The target is a phosphopantetheine-binding protein from Actinomycetes.

Target sequence: MEAYPVAGVSWERFAEVLEPYMSRLTGGISRQTELEAAGLDSLSLVELVVVIETEWDVELPLDALNWDTFATAGTLFDAVTGVVARAK

Starting minibinder sequence: SKEAFQFGLVKLLVRRILNSEGEKAAADIEALEYILKNFDKNEKALEFLEDYKEETLEEAKEKKSEEVYKKLKEIFDKAIEKIKNQ

Co-folded model of the target and the binder:
Amino acid sequence: MEAYPVAGVSWERFAEVLEPYMSRLTGGISRQTELEAAGLDSLSLVELVVVIETEWDVELPLDALNWDTFATAGTLFDAVTGVVARAK
Amino acid sequence: SKEAFQFGLVKLLVRRILNSEGEKAAADIEALEYILKNFDKNEKALEFLEDYKEETLEEAKEKKSEEVYKKLKEIFDKAIEKIKNQ
Repeated sequence: MEAYPVAGVSWERFAEVLEPYMSRLTGGISRQTELEAAGLDSLSLVELVVVIETEWDVELPLDALNWDTFATAGTLFDAVTGVVARAK
Repeated sequence: SKEAFQFGLVKLLVRRILNSEGEKAAADIEALEYILKNFDKNEKALEFLEDYKEETLEEAKEKKSEEVYKKLKEIFDKAIEKIKNQ
């Protein structure tokens, strides 16, 4: 992955946005980081979605709000970049 | 877990509905109705729905029209009834 954003979403900024919700993570966030295992629960899911939508000025569509999208930081990043790309 | 995700999704949609208007709120109400019609039918789901219904309706009474309030009450009540009658 390049150091610059994909469709206006940089991995570095995305990881910064996730970090407050990764209460059980003992290391850096990677694409393979499993979100639930890293501390994401029902309340933090809501907060994280709101922060993502605010940060990138988008609304995640219902088809992105599914179990597989929130499996890992990588799958969530890819979904967010796809949504942001379509909004432009 | 799928259970935690399902509860989180309900909370997210309610938040969107309470903080939006018009066609956007209507679309989210339809989505919430669909999810609640297909909600898990177990004791944890029932407890969540009964507790969250109270919180949702209290806020909806303050923020939304009577029409939206009644619709939210209806879709929560239907989901709760389905679980209790299984």

All structures and binding effects here are computed predictions that would need testing in the laboratory.

## Mutant 1: L9Q/L12A

When L9Q/L12A is introduced into the starting design, the initial reference, predicted binding is weakened. On binder helix 1, L9 rests against target L65, and L12 covers target V46, V49 and L65. The mutant cannot be placed reliably on the target. Making one leucine polar and shortening the other probably leaves this hydrophobic patch poorly covered, though their effects cannot be separated.

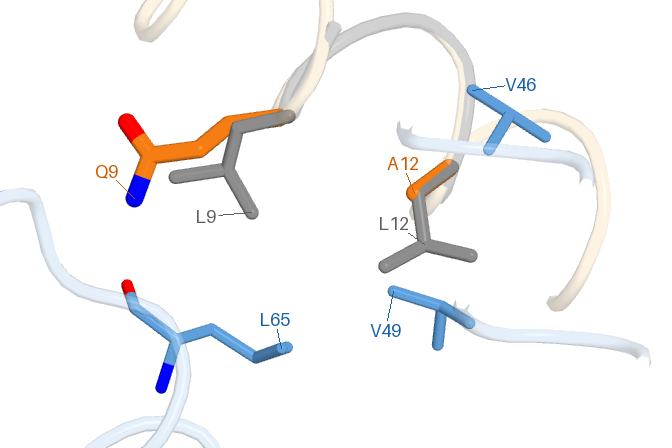
L9Q/L12A is overlaid on the earlier design's pose, with old side chains gray, new ones orange and target V46, V49 and L65 blue. Each close-up shows one of several predicted models, with close polar atoms joined by dashes; the text goes by what most predictions agree on, which may be fewer bonds.

## Mutant 2: A4E

In this model, A4E appears to leave the binder no better or worse at binding, and it is not kept. Binder A4, on helix 1, only grazes target E36 and S42. Glutamate brings a negative charge close to target E36, but any repulsion seems to carry little net cost.

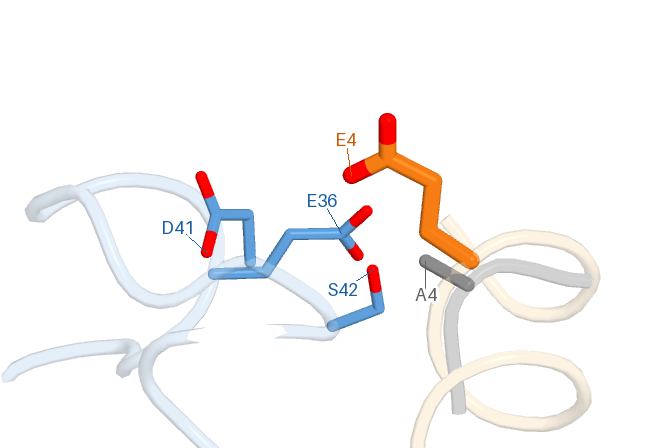
A4E is shown with target E36, D41 and S42.

## Mutant 3: R16K/A31M

Per the model, R16K/A31M probably lowers affinity, so the reference stands. Binder R16, on helix 1, forms salt bridges with target E53 and E59, lies against E59 and hydrogen-bonds to the target's L60 backbone. Binder A31, on helix 2, meets target L62. The mutant's binding geometry is uncertain. Lysine keeps the charge but may be unable to reach several partners as arginine's branched tip does, and the larger methionine could also be responsible.

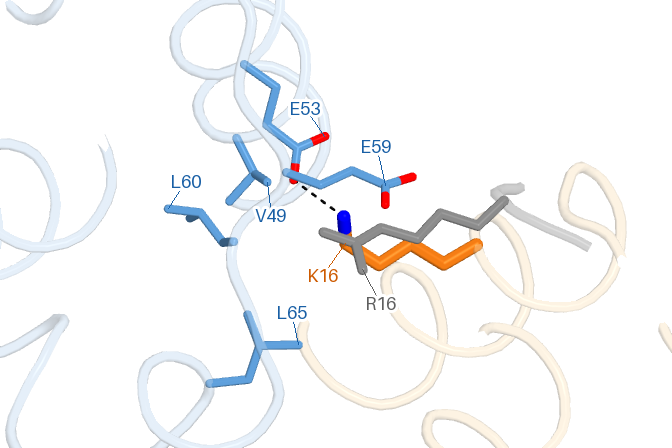
R16K is shown with target V49, E53, E59, L60 and L65.

## Mutant 4: L13Y

L13Y is predicted to benefit binding, and this mutant becomes the reference. Binder L13, on helix 1, only brushes target L62, whereas tyrosine settles against both target L62 and L65. On binder helix 2, I35 gains contact with target L62 as A31 loses it. The larger aromatic side chain plausibly covers hydrophobic surface that leucine cannot reach.

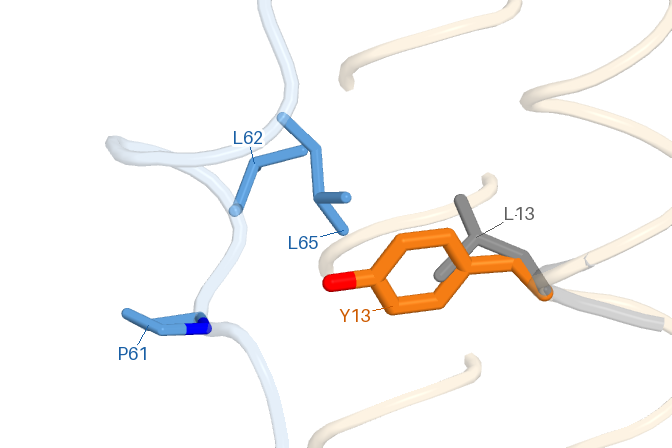
L13Y is shown with target P61, L62 and L65.

## Mutant 5: K2L

K2L in the binder weakens modelled binding and is dropped. Binder K2, at the start of helix 1, lies against target W67, while leucine makes only glancing contact. Lysine's long, flexible chain may follow the indole ring better than a shorter, branched one, even though leucine is more hydrophobic.

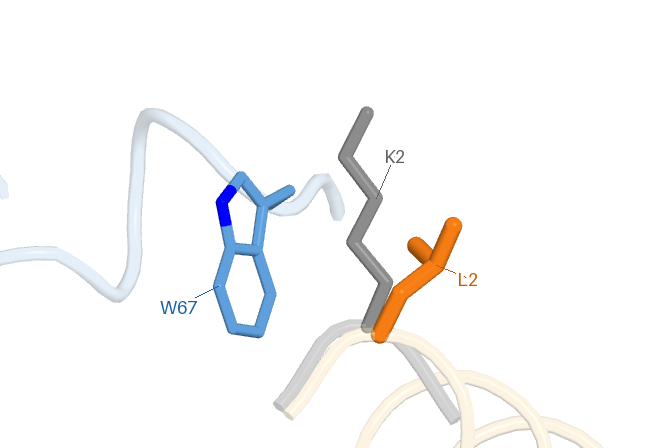
K2L is shown with target W67.

## Mutant 6: A4E/D28N

Against the reference, A4E/D28N comes out better in the prediction, and both substitutions are carried forward. Where alanine made little contact, binder E4 now hydrogen-bonds to target S42, including its backbone. On binder helix 2, D28N removes a negative charge near target E59, and the asparagine makes no lasting contact.

Since A4E alone was neutral, relief of charge repulsion is an attractive explanation. However, that earlier mutant lacked binder Y13 and gave E4 different contacts, so neither substitution can take sole credit.

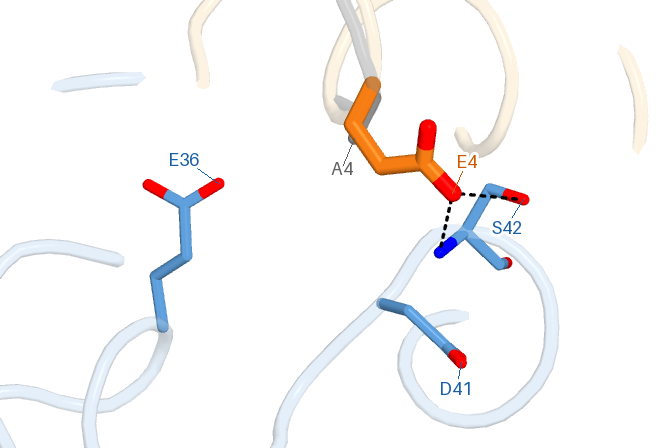
A4E is shown beside target E36, D41 and S42.

## Mutant 7: A27R/N85S

When A27R/N85S is introduced into the reference, predicted binding is essentially unchanged, and neither substitution is kept. Binder positions 27, on helix 2, and 85, on helix 4, have no persistent target contact before or after, which probably explains the tolerance.

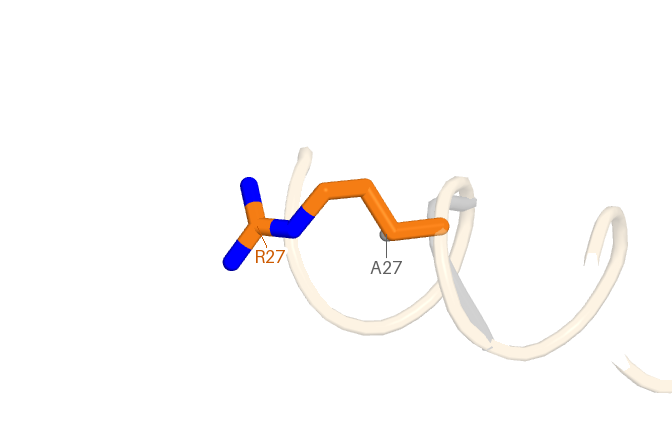
A27R is shown, with no target residue close enough to draw.

## Mutant 8: E4Y/R16E

In this model, E4Y/R16E appears to leave the binder far worse at binding, and the reference is retained. The mutant has no dependable bound arrangement. E4Y replaces the side chain that hydrogen-bonds to target S42, while R16E puts an acid where arginine paired with target E53 and E59. Turning attraction into repulsion is the likelier cause, but the bulky tyrosine may contribute.

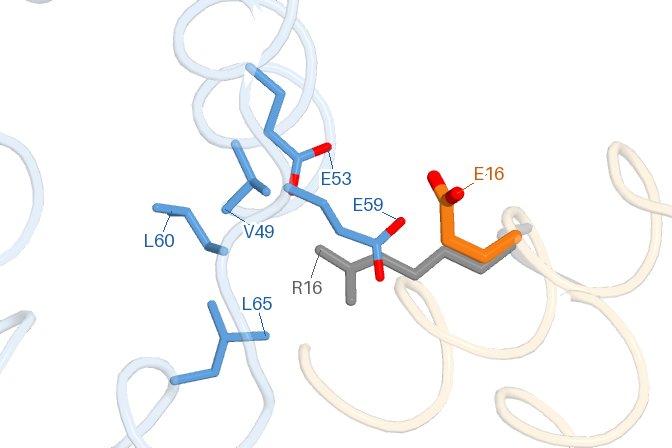
R16E is overlaid on the earlier design's pose, with target V49, E53, E59, L60 and L65.

## Mutant 9: K73E

Per the model, K73E probably does not alter affinity, and it is not adopted. Neither lysine nor glutamate at this site on binder helix 4 engages the target consistently, so the reversed charge presumably has no partner to attract or repel.

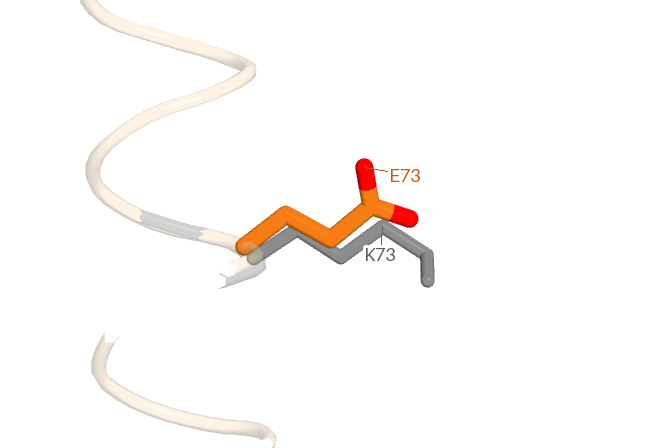
K73E is shown, with no target residue within drawing range.

## Mutant 10: L9V/D40E

L9V/D40E is expected to be beneficial for binding, and the pair enters the reference. Binder L9 sits against target L65, whereas the smaller valine lightly touches target L45, L62 and L65. Binder position 40, in a loop, has no stable target contact with either acid. Target S42 loses a hydrogen bond from binder E4 and its packing against binder K11.

These contacts do not readily explain the gain. Valine may let neighbouring side chains seat more comfortably, but it is never tested alone.

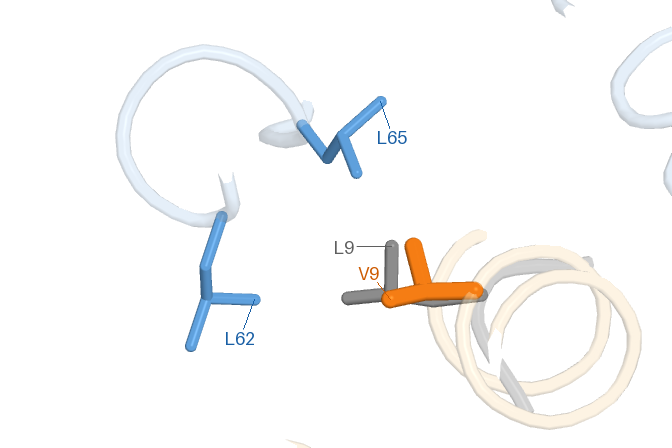
L9V is shown with target L62 and L65.

## Mutant 11: K2Y

K2Y in the binder weakens computed binding and is set aside. Tyrosine lies against target W67, as lysine does, and binder E4 regains its hydrogen bond to target S42. The contacts therefore leave the loss unexplained, but placing an aromatic ring beside a tryptophan is evidently no guarantee of improvement.

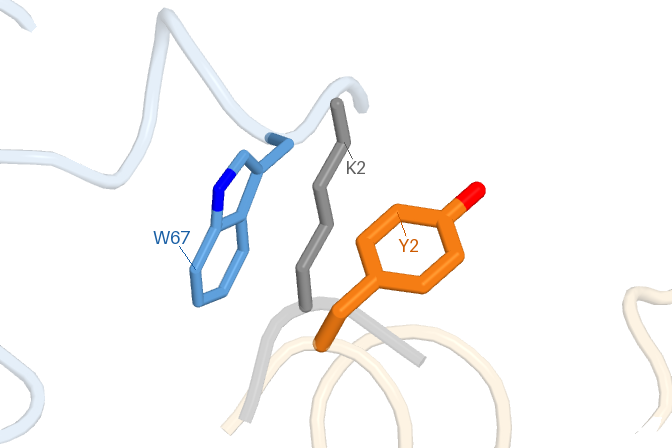
K2Y is shown with target W67.

## Mutant 12: S1G/Y13R

Against the reference, S1G/Y13R is predicted to be far worse, and it is discarded. Binder S1 hydrogen-bonds to target E36 through its own backbone, which glycine could in principle still do. Binder Y13 covers target L62 and L65 and, in this reference, also hydrogen-bonds to the L62 backbone. No trustworthy placement emerges for the mutant. Exchanging a ring for a charge on that hydrophobic surface is the more plausible cause, although a looser N-terminus may add to it.

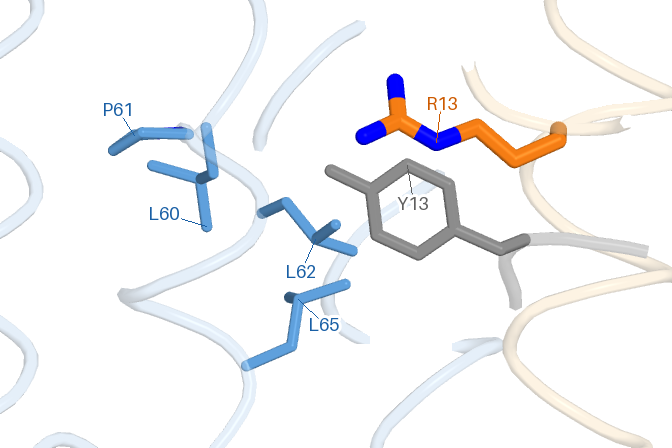
Y13R is shown with target L60, P61, L62 and L65.

## Mutant 13: K2E/K70E

When K2E/K70E is introduced, modelled binding stays about the same, and the reference is unchanged. Binder E2 keeps lysine's contact with target W67, while position 70, on binder helix 4, has no regular target partner in either form. Taken with K2L and K2Y, this suggests that a flexible chain with a charged tip suits position 2, and that the sign of the charge matters little.

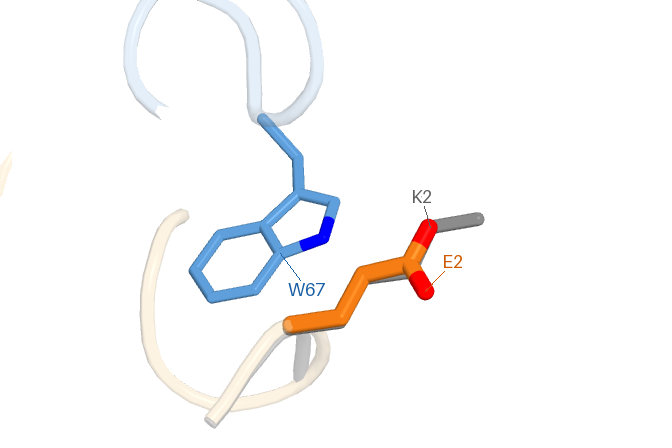
K2E is shown with target W67.

## Mutant 14: R15G/K24H

In this model, R15G/K24H appears to leave the binder worse at binding, so neither substitution is kept. On binder helix 1, glycine gives up R15's contact with target V50 and may also destabilize the helix. On binder helix 2, histidine replaces K24's salt bridge to target E59 with a hydrogen bond. Either change could account for the decline, which the returning bond between binder E4 and target S42 does not offset.

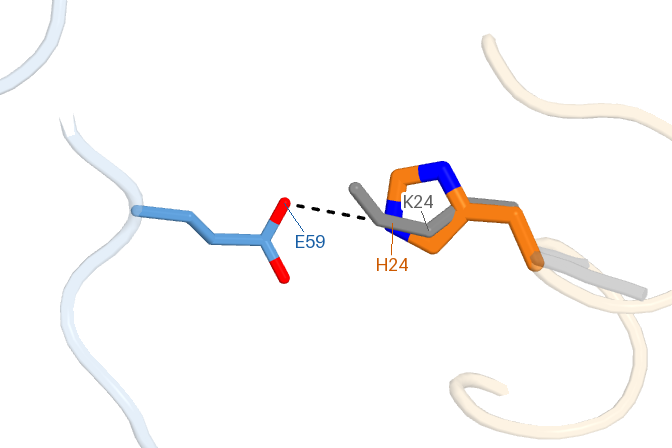
K24H is shown with target E59.

## Mutant 15: K2R/K24F

Per the model, K2R/K24F probably lowers affinity sharply, and the reference stands. Binder R2 preserves contact with target W67, and binder E4 again bonds to target S42. Phenylalanine at binder position 24, however, loses the salt bridge to target E59 and offers no lasting contact in exchange. That loss is the likelier cause and fits the milder decline with histidine, though K2Y shows that position 2 can do harm even with its contact intact.

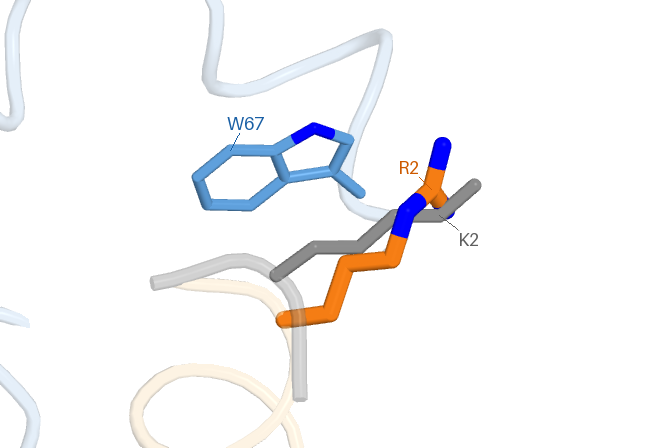
K2R is shown with target W67.

## Mutant 16: F7L/G8Y

F7L/G8Y is predicted to be strongly detrimental to binding and is not carried forward. On binder helix 1, leucine loses F7's faint contact with target S42. Binder G8 skims target S42, L45 and V46, whereas tyrosine presses against S42 and L45. Meanwhile, binder K11 loses its hydrogen bond to target S42, and binder L12 parts from target V46. The new ring may wedge the helix away from the target, although F7L cannot be excluded as a cause.

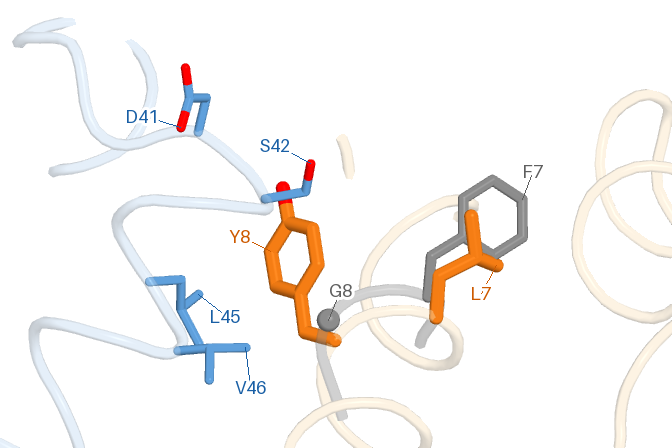
F7L/G8Y is shown with target D41, S42, L45 and V46.

## The resulting design

The best design is mutant 10, which carries A4E/L9V/L13Y/D28N/D40E. It is predicted to bind far better than the starting design, and its interface is modelled with confidence.

Final sequence: SKEEFQFGVVKLYVRRILNSEGEKAAANIEALEYILKNFEKNEKALEFLEDYKEETLEEAKEKKSEEVYKKLKEIFDKAIEKIKNQ

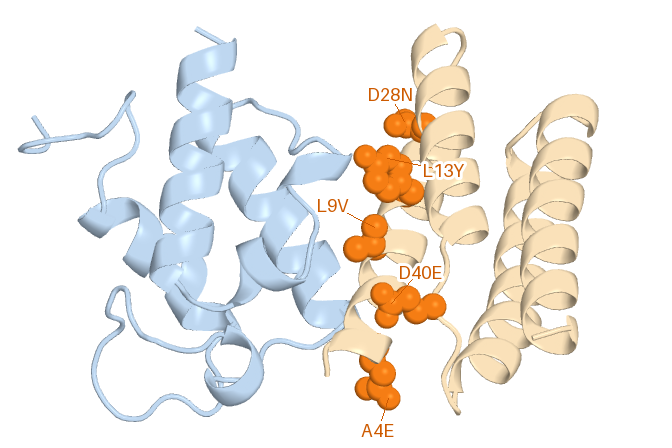
The whole final complex is shown with the target pale blue, the binder pale orange and side chains that differ from the start as orange spheres.

## What the target wants

The predictions favor a binder that lays helix 1 across the target's hydrophobic surface. Binder F5, never varied, sets its ring among target L45, L65, N66, W67 and F70, while binder L12 covers target V46, V49 and L65. Tyrosine at binder position 13, the only gain traced to a single substitution, meets target L62 and L65, with binder Y34 and I35 also closing around L62. The favored design has a compact hydrophobic valine at position 9 and keeps glycine at position 8.

Opposite target E53 and E59, the predictions favor positive charge: arginine at binder position 16 and lysine at 24, with neutral asparagine at 28. Beside target W67, lysine or glutamate at binder position 2 fares better than leucine or tyrosine. Binder S1, K11 and R15 add contacts with target E36, S42 and V50, respectively. The hydrogen bond from binder E4 to target S42 appears dispensable, and the substitutions tried at binder positions 27, 70, 73 and 85 show no evident benefit.

The changes to avoid, inferred mostly from paired substitutions, are polar or truncated side chains in place of the hydrophobic ones at binder positions 9 and 12, a charge at 13, bulk at 8, glycine at 15, and anything that gives up the salt bridges at 16 and 24.